Mutations in a nanobody directed at a BolA-like protein

The site on this BolA-like protein from Betaproteobacteria posed a mixed chemical problem. A helix presented positive and negative charges around an exposed tyrosine, while a neighbouring strand offered backbone groups for hydrogen bonding. A binder had to cover the nonpolar surface without stranding polar groups away from water. All structures and binding effects described here were computational estimates and would require confirmation by experiment.

Target sequence: MKPTPEALLQRLKQHFPDAHITVQDDSHHHRGHAGAAGGAGHFAVTLVSPVFAGLPTVRRHRLVYDAVADWMPHRIHALSIRAEVPGN

Starting nanobody (VHH, 116 residues): EVKLVESGGGLVQPGGSLRLSCAASGSGFIIKAMGWYRQTPGKQRDLVADITSGGSTDYGDSVKGRFTISRDNTKNTVYLQMNSLKPEDTAVYYCYGEINEGVVYWGQGTQVTVSS

The predicted pose of the binder on its target:
């Protein structure tokens, strides 16, 4: 049973309280297809946080999926991540 | 779509060794990092080890010195050599992979049981 976008947002805010976060449910399987194989979802997330400063992209992404590792693979099948440092 | 398949789990006595494999299959992707998490009953899922395409490795504190992650770039496969296994290493081991521009996939897990 996949999380709602709101549940994922709340989990990410707990782990990244200073972040601006967007969550999008990209699961094609959310269309109610009979496959039911889509017990897990595909989400796209963007996080903008100073916590990523000084990290290579791969390490930024690891911080993000550490926060939801307990949902893998049965609730979240795939996670698309943009992890950015606040600009200016 | 990318699929990750773990293998090599099983039952082993304390002090023994196992080697886990995780293969990424599919087409049109570049592996940026691969690694392992494990789920112990009643506990949160913990990072075991990962390795980047550039060869940088990271290990969980409880496995440093006992586990070694390696990769075979030609096969999109990572290996986890687990030595000096202890009962507390008993867990389901999940492979993960980051591909392309930040897309992360997980495998279905393989059981490792360390018991006499």
């Amino acid at each position: 049973m996949k999380p709602t976008p709101e549940a994922l947002l709340q989990r990410l805010k707990q782990h990244f309280p200073d972040a601006h976060i967007t969550v999008q449910d990209d699961s094609h399987h959310h269309r109610g297809h009979a496959g039911a194989a889509g017990g897990a979802g595909h989400f796209a997330v963007t996080l903008v946080s100073p916590v990523f400063a000084g990290l290579p992209t791969v390490r930024r992404h690891r911080l993000v999926y550490d926060a939801v590792a307990d949902w893998m693979p049965h609730r979240i099948h795939a996670l698309s991540i943009r992890a950015e440092v606040p600009g200016n | 779509e990318v699929k990750l398949v773990e293998s090599g789990g099983g039952l082993v006595q304390p002090g023994g060794s196992l080697r886990l494999s995780c293969a990424a299959s599919g087409s049109g992707f570049i592996i940026k990092a691969m690694g392992w998490y494990r789920q112990t009953p009643g506990k949160q899922r913990d990072l075991v080890a990962d390795i980047t395409s550039g060869g940088s490795t990271d290990y969980g504190d409880s496995v440093k010195g006992r586990f070694t992650i390696s990769r075979d770039n030609t096969k999109n496969t990572v290996y986890l050599q687990m030595n000096s296994l202890k009962p507390e290493d008993t867990a389901v081991y999940y492979c993960y992979g980051e591909i392309n521009e930040g897309v992360v996939y997980w495998g279905q897990g393989t059981q490792v049981t360390v018991s006499s």

Residues were numbered sequentially along each chain, without an antibody numbering scheme, and belong to the binder unless assigned to the target. Each step mutated the parent sequence, meaning the best design up to that point.

Step 1. K32L + E98L + E101D altered Glu98 in CDR3, which lay against target His61 and hydrogen bonded to it. Lys32 in CDR1 and Glu101 in CDR3 only grazed target Val58 and Ile81, respectively. The variant was predicted to bind more weakly and was dropped. It could not be placed reliably on the target. Leucine cannot supply the side-chain hydrogen bond, which may have contributed.

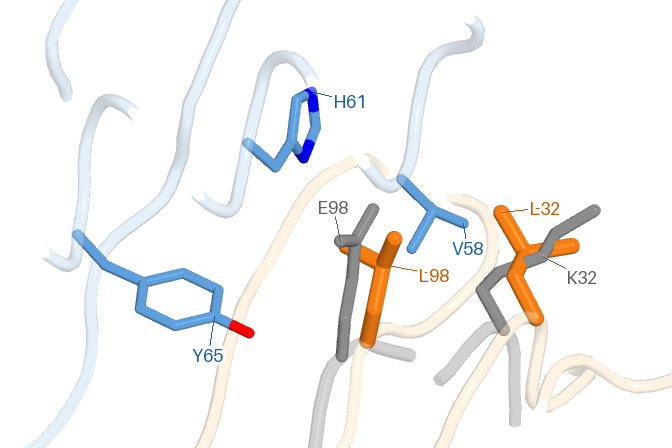
E98L and K32L are shown near target Val58, His61 and Tyr65, with old side chains in gray, new ones in orange and target residues in blue. Here and below, any dashes link polar atoms that lie close in one sampled model; only those that persist from model to model count as bonds in the text.

Step 2. In K32N + N100F + G102S, the main contact involved was the backbone hydrogen bond from CDR3 Gly102 to target Ile81. Lys32 brushed target Val58, and Asn100 had no consistent partner. Predicted binding was reduced, leaving the parent sequence in place. No dependable complex emerged. Glycine allows backbone shapes that serine adopts less easily, so pairing with the target strand may have suffered.

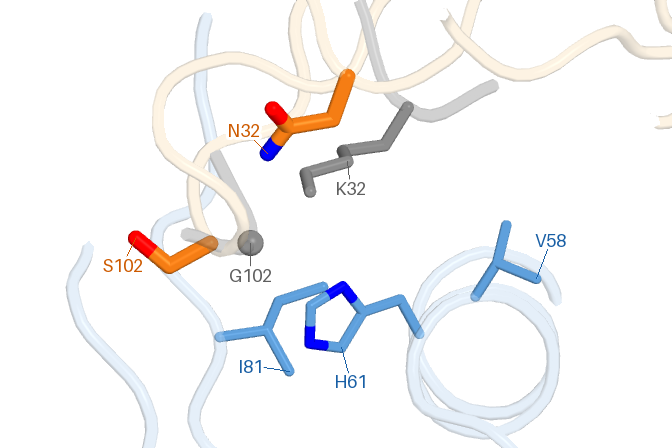
G102S and K32N are shown with target Val58, His61 and Ile81.

Step 3. D50Q + S56T changed CDR2, where Asp50 formed salt bridges with target Arg59 and Arg62, and Ser56 lightly touched the former. The pair was predicted to be very harmful and was rejected. The bound arrangement was uncertain, but removing a negative charge that faced both arginines was a plausible cause.

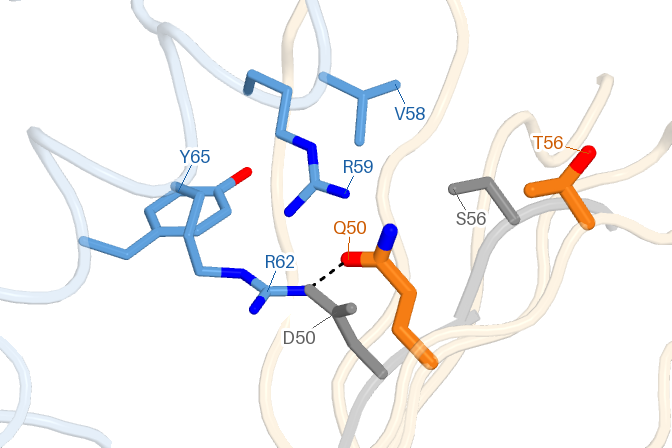
D50Q and S56T appear beside target Val58, Arg59, Arg62 and Tyr65.

Step 4. D50A + S56D + Y96H replaced the same CDR2 residues along with CDR3 Tyr96, which packed against target Tyr65 and hydrogen bonded to it. This design was predicted to bind far worse and was discarded. It had no trustworthy placement. An acid at position 56 apparently could not stand in for Asp50, although the histidine may have carried its own cost.

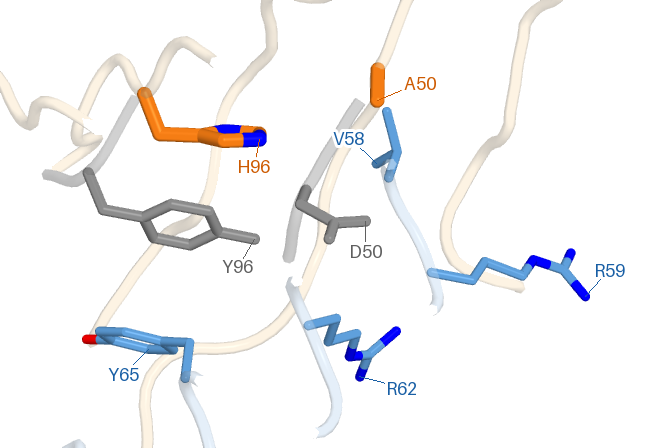
Y96H and D50A are drawn with target Val58, Arg59, Arg62 and Tyr65.

Step 5. G28T + V103I involved CDR1 Gly28, which had no regular target contact, and CDR3 Val103, which rested on target Ser80. The mutations were predicted to be harmful and were not kept. Thr28 found no partner and Ile103 retained the serine contact, but Asp50 lost its salt bridge to target Arg59 and framework Trp106 lost its packing on target Pro73. These losses elsewhere suggested a shift in how the nanobody sat.

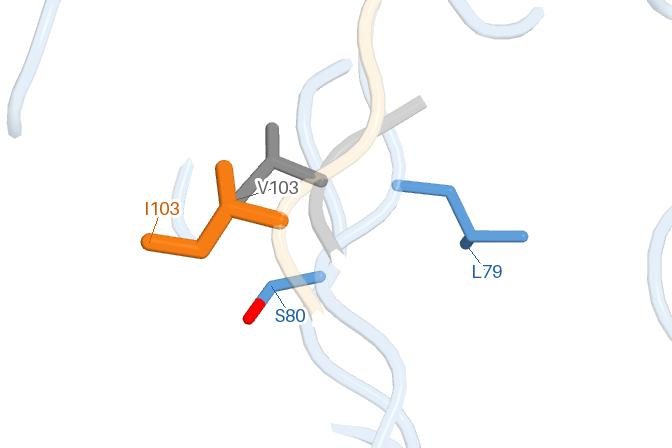
V103I is shown beside target Leu79 and Ser80.

Step 6. A33G + D50P + G102S affected CDR1 Ala33, at the edge of target Val58, as well as the salt-bridging Asp50 and strand-pairing Gly102. Predicted binding was greatly reduced, and the parent sequence stood. The complex was poorly defined. Proline removed the charge and a backbone hydrogen-bond donor, so it may have disturbed both the interface and the nanobody's own sheet.

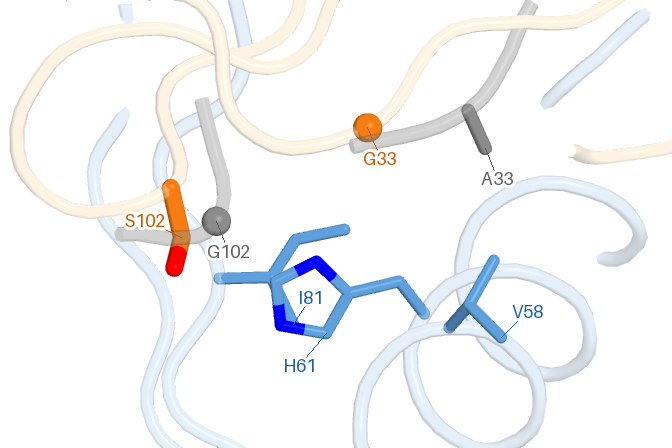
G102S and A33G appear with target Val58, His61 and Ile81.

Step 7. S56K + Y105E replaced Ser56, marginally in contact with target Arg59, and CDR3 Tyr105, which lay against target His77 and Ala78. The variant was predicted to bind much more weakly and was set aside. Its position on the target was unresolved. Lysine could have repelled the arginine, and glutamate lacked the ring surface that tyrosine had used for packing.

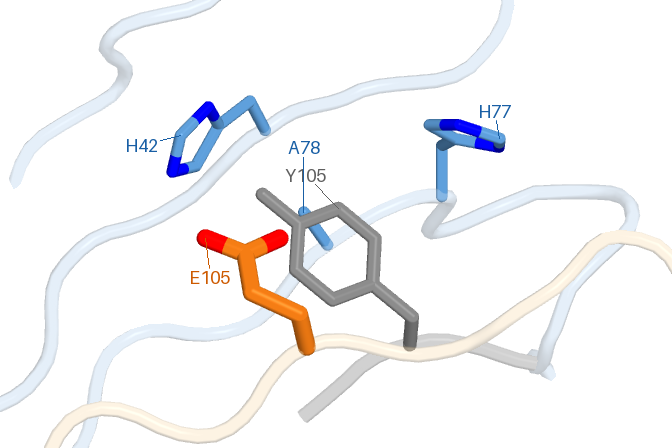
Y105E is drawn with target His42, His77 and Ala78.

Step 8. D58F + V103Y put aromatic rings in place of CDR2 Asp58, salt bridged to target Arg62, and Val103, next to target Ser80. The combination was predicted to be strongly harmful and was dropped. No reliable binding geometry was obtained. Loss of the charge pair, crowding along the strand, or both could have been responsible.

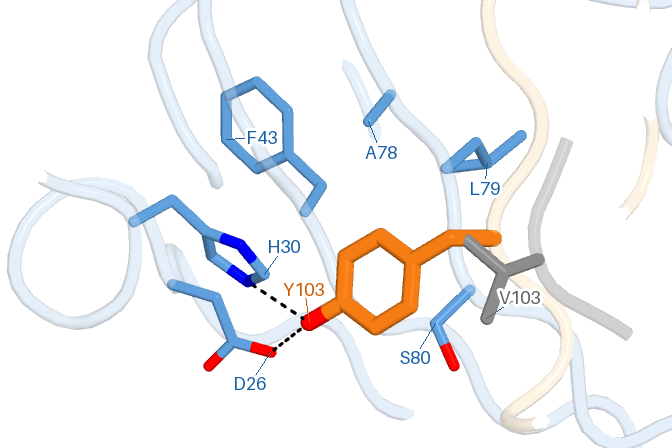
V103Y is shown among target Asp26, His30, Phe43, Ala78, Leu79 and Ser80.

Step 9. S56Q + Y96L + V104I changed the peripheral Ser56 and the CDR3 residues Tyr96 and Val104, both packed against target Tyr65. Val104 also paired with the backbone of target Leu79. This design was predicted to bind more tightly and became the parent sequence. Leu96 kept the packing without the former hydrogen bond, and Ile104 preserved valine's contacts while reaching target Ile81. Gln56 had no lasting contact, and Val103 no longer rested on target Ser80. A better nonpolar fit was a likely explanation, though no mutation was tested alone.

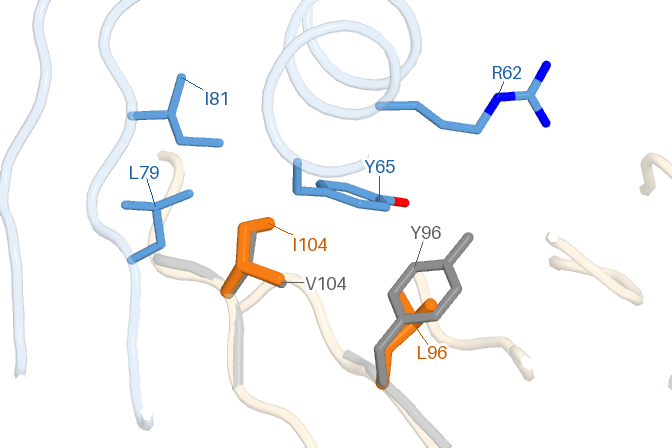
V104I and Y96L appear with target Arg62, Tyr65, Leu79 and Ile81.

Step 10. A33V + D58A + E101D replaced Asp58, the partner of target Arg62, together with Ala33 and Glu101, which skimmed target Val58 and Ile81, respectively. Predicted binding was reduced, so none was carried forward. Val33 now packed against target Val58, but Ala58 only brushed target Arg59 and Asp101 had no stable contact. The added packing probably did not repay the lost salt bridge.

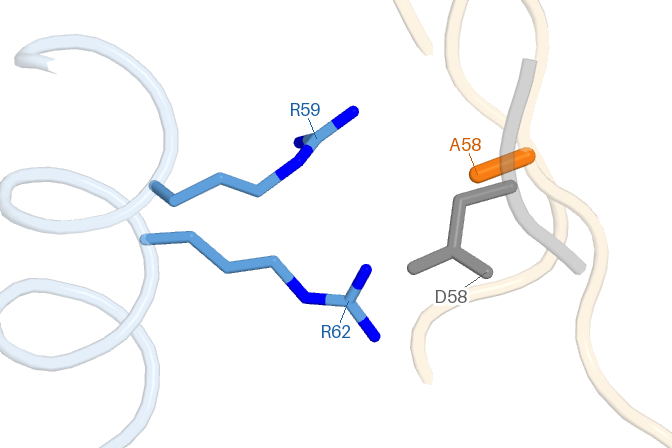
D58A is shown with target Arg59 and Arg62.

Step 11. D50L + T52R changed the salt-bridging Asp50 and its CDR2 neighbour Thr52, which lightly contacted target Val58 and Arg59. The variant was predicted to bind far worse and was rejected. Although its placement was doubtful, removing an acid and adding a base opposite the target's arginines probably created repulsion.

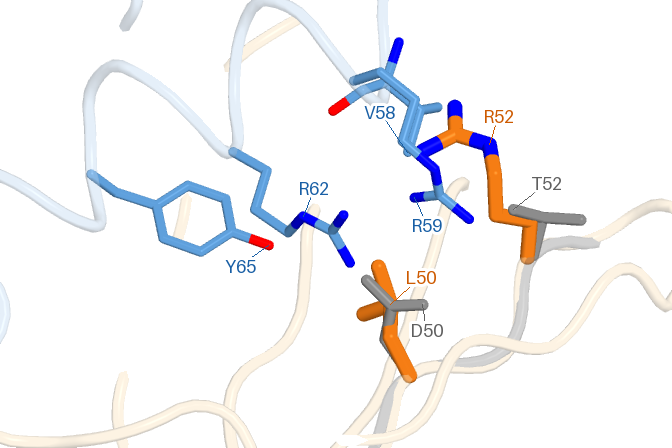
D50L and T52R are overlaid on the parent's pose beside target Val58, Arg59, Arg62 and Tyr65.

Step 12. E98D + E101D + I104V shortened three CDR3 side chains. Glu98 had hydrogen bonded to target His61, Glu101 had grazed target Ile81, and Ile104 had packed against target Tyr65 and Ile81. Predicted binding was improved, making this the new parent sequence. Both aspartates kept the glutamates' contacts, while Val104 gave up target Ile81 but retained its other interactions. The contacts did not explain the gain, though a shorter acid at position 98 might have sacrificed less flexibility on binding.

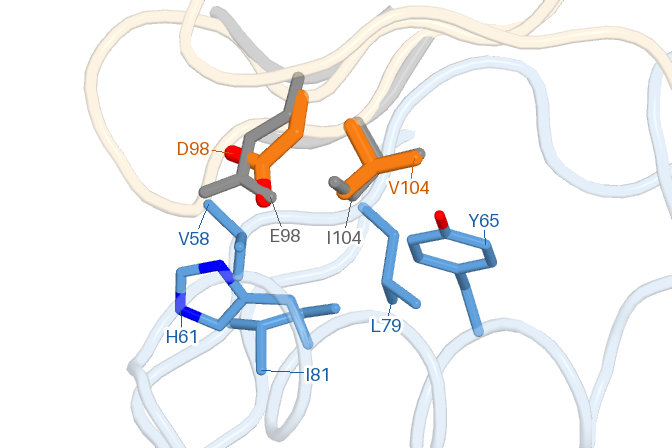
I104V and E98D are drawn with target Val58, His61, Tyr65, Leu79 and Ile81.

Step 13. D58W + D98Q exchanged the acids that engaged target Arg62 and His61, respectively. The design was predicted to bind much more weakly and was not retained. Trp58 lay against the arginine without a salt bridge. Gln98 left the histidine to pack against target Val58 and Tyr65, hydrogen bonding to the latter. Leu47 and Val103 also gained packing on target Arg62 and Ser80, respectively. The new contacts seemed a poor substitute for the original polar pairings.

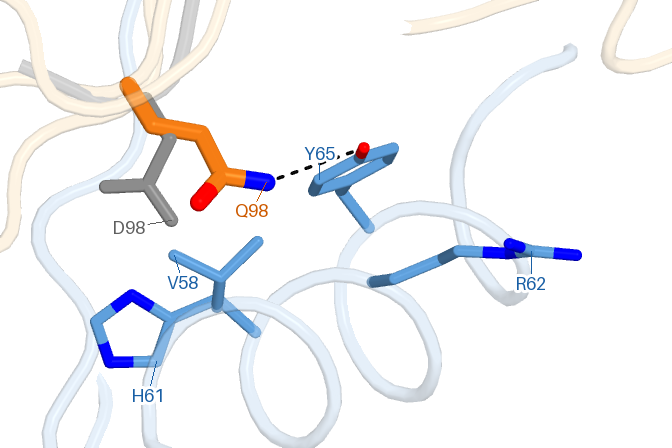
D98Q appears with target Val58, His61, Arg62 and Tyr65.

Step 14. L96I + V104I revisited the aliphatic CDR3 residues lying against target Tyr65. The pair was predicted to be helpful and entered the parent sequence. Both isoleucines maintained that contact, and Ile104 added packing on target Leu79 and Ile81 while keeping its backbone hydrogen bond. Fuller packing between helix and strand may have helped. Because step 12 had improved with the reverse mutation at 104, any benefit there may have depended on neighbouring residues.

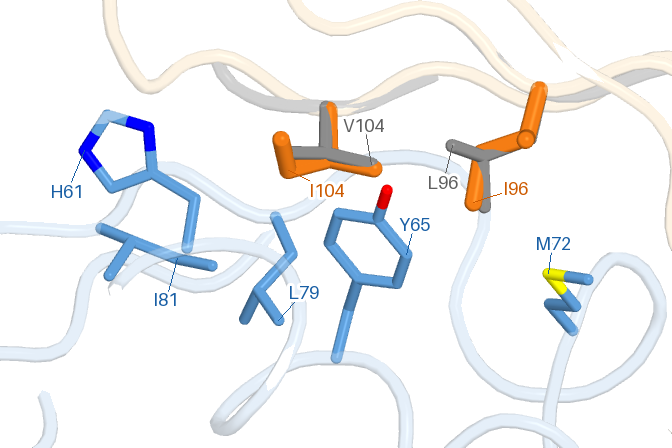
V104I and L96I are shown with target His61, Tyr65, Met72, Leu79 and Ile81.

Step 15. D98G + G102H replaced Asp98, hydrogen bonded to target His61, and Gly102, paired with the backbone of target Ile81. Predicted binding was sharply reduced, and the parent sequence was kept. Gly98 made no persistent contact, whereas His102 preserved the backbone bond. Leu47, Asp58 and Ile104 gained packing on target Arg62, Arg59 and His61, respectively. The lost hydrogen bond and a looser or strained loop may have outweighed these additions.

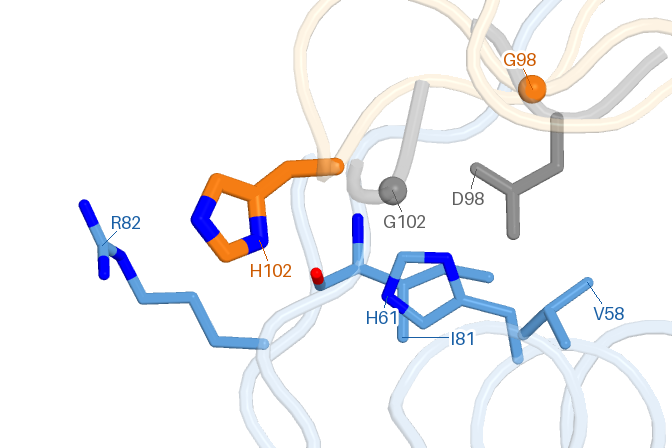
G102H and D98G are drawn beside target Val58, His61, Ile81 and Arg82.

Step 16. D50E + D98E lengthened two acids without changing their charge. Asp50 had bridged target Arg59 and Arg62, and Asp98 had bonded to target His61. The variant was predicted to bind far worse and was discarded. Glu98 still engaged the histidine. Glu50 kept target Arg62 and hydrogen bonded to target Tyr65, but lost the salt bridge to target Arg59, suggesting that side-chain length mattered as well as charge.

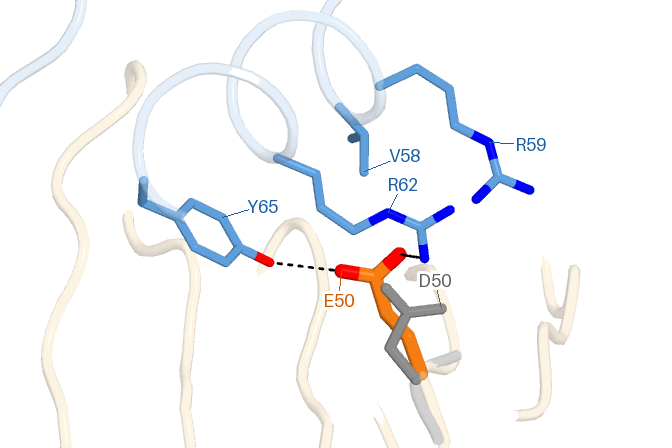
D50E is shown with target Val58, Arg59, Arg62 and Tyr65.

Step 17. D50N + I96M + G102L changed residues contacting the target's arginine pair, Tyr65 and Ile81 backbone, respectively. Together they were predicted to be very harmful and were not adopted. The complex could not be modelled with confidence. Asparagine resembles aspartate in size but is neutral, so lost salt bridges were a likely factor, possibly compounded by the other mutations.

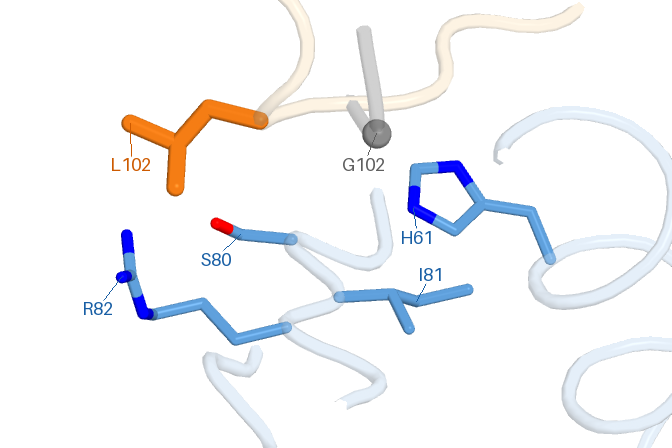
G102L appears beside target His61, Ser80, Ile81 and Arg82.

The best design came from step 14 and carried S56Q + Y96I + E98D + E101D + V104I. It had a confidently modelled interface and was predicted to bind much more tightly than the starting nanobody.

Final sequence: EVKLVESGGGLVQPGGSLRLSCAASGSGFIIKAMGWYRQTPGKQRDLVADITSGGQTDYGDSVKGRFTISRDNTKNTVYLQMNSLKPEDTAVYYCIGDINDGVIYWGQGTQVTVSS

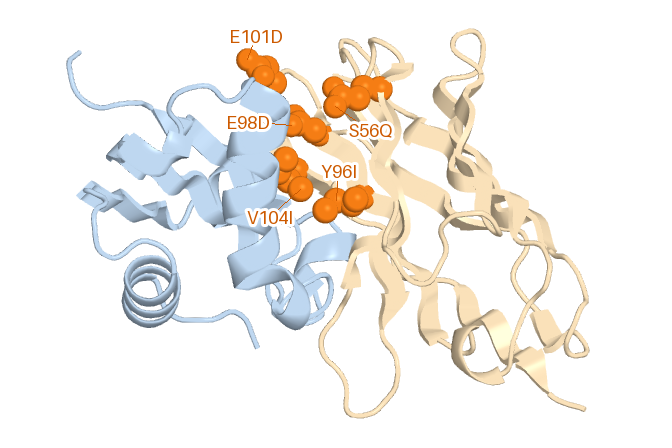
The whole final complex is shown with the target in pale blue, the binder in pale orange and side chains that differ from the start as orange spheres.

Overall, the predictions favored short acids facing the target helix: Asp50 against target Arg59 and Arg62, Asp58 against target Arg62, and Asp98 at target His61. They also favored branched nonpolar side chains at positions 96 and 104 around target Tyr65, with the backbones of Gly102 and Ile104 paired to the target strand. Framework Tyr37, Arg45, Tyr94 and Trp106 covered the end of the target helix and the following loop, but were never varied.

Predicted binding fell steeply in every variant lacking Asp50, even with glutamate there. It also fell in variants with a neutral residue at 58 or 98, a side chain at 102, more bulk at 103, a positive charge near target Arg59, or an acid replacing Tyr105. Since mutations always came in groups, these were inferred patterns to avoid, and extra packing did not rescue predicted binding where the acids' pairings had been lost.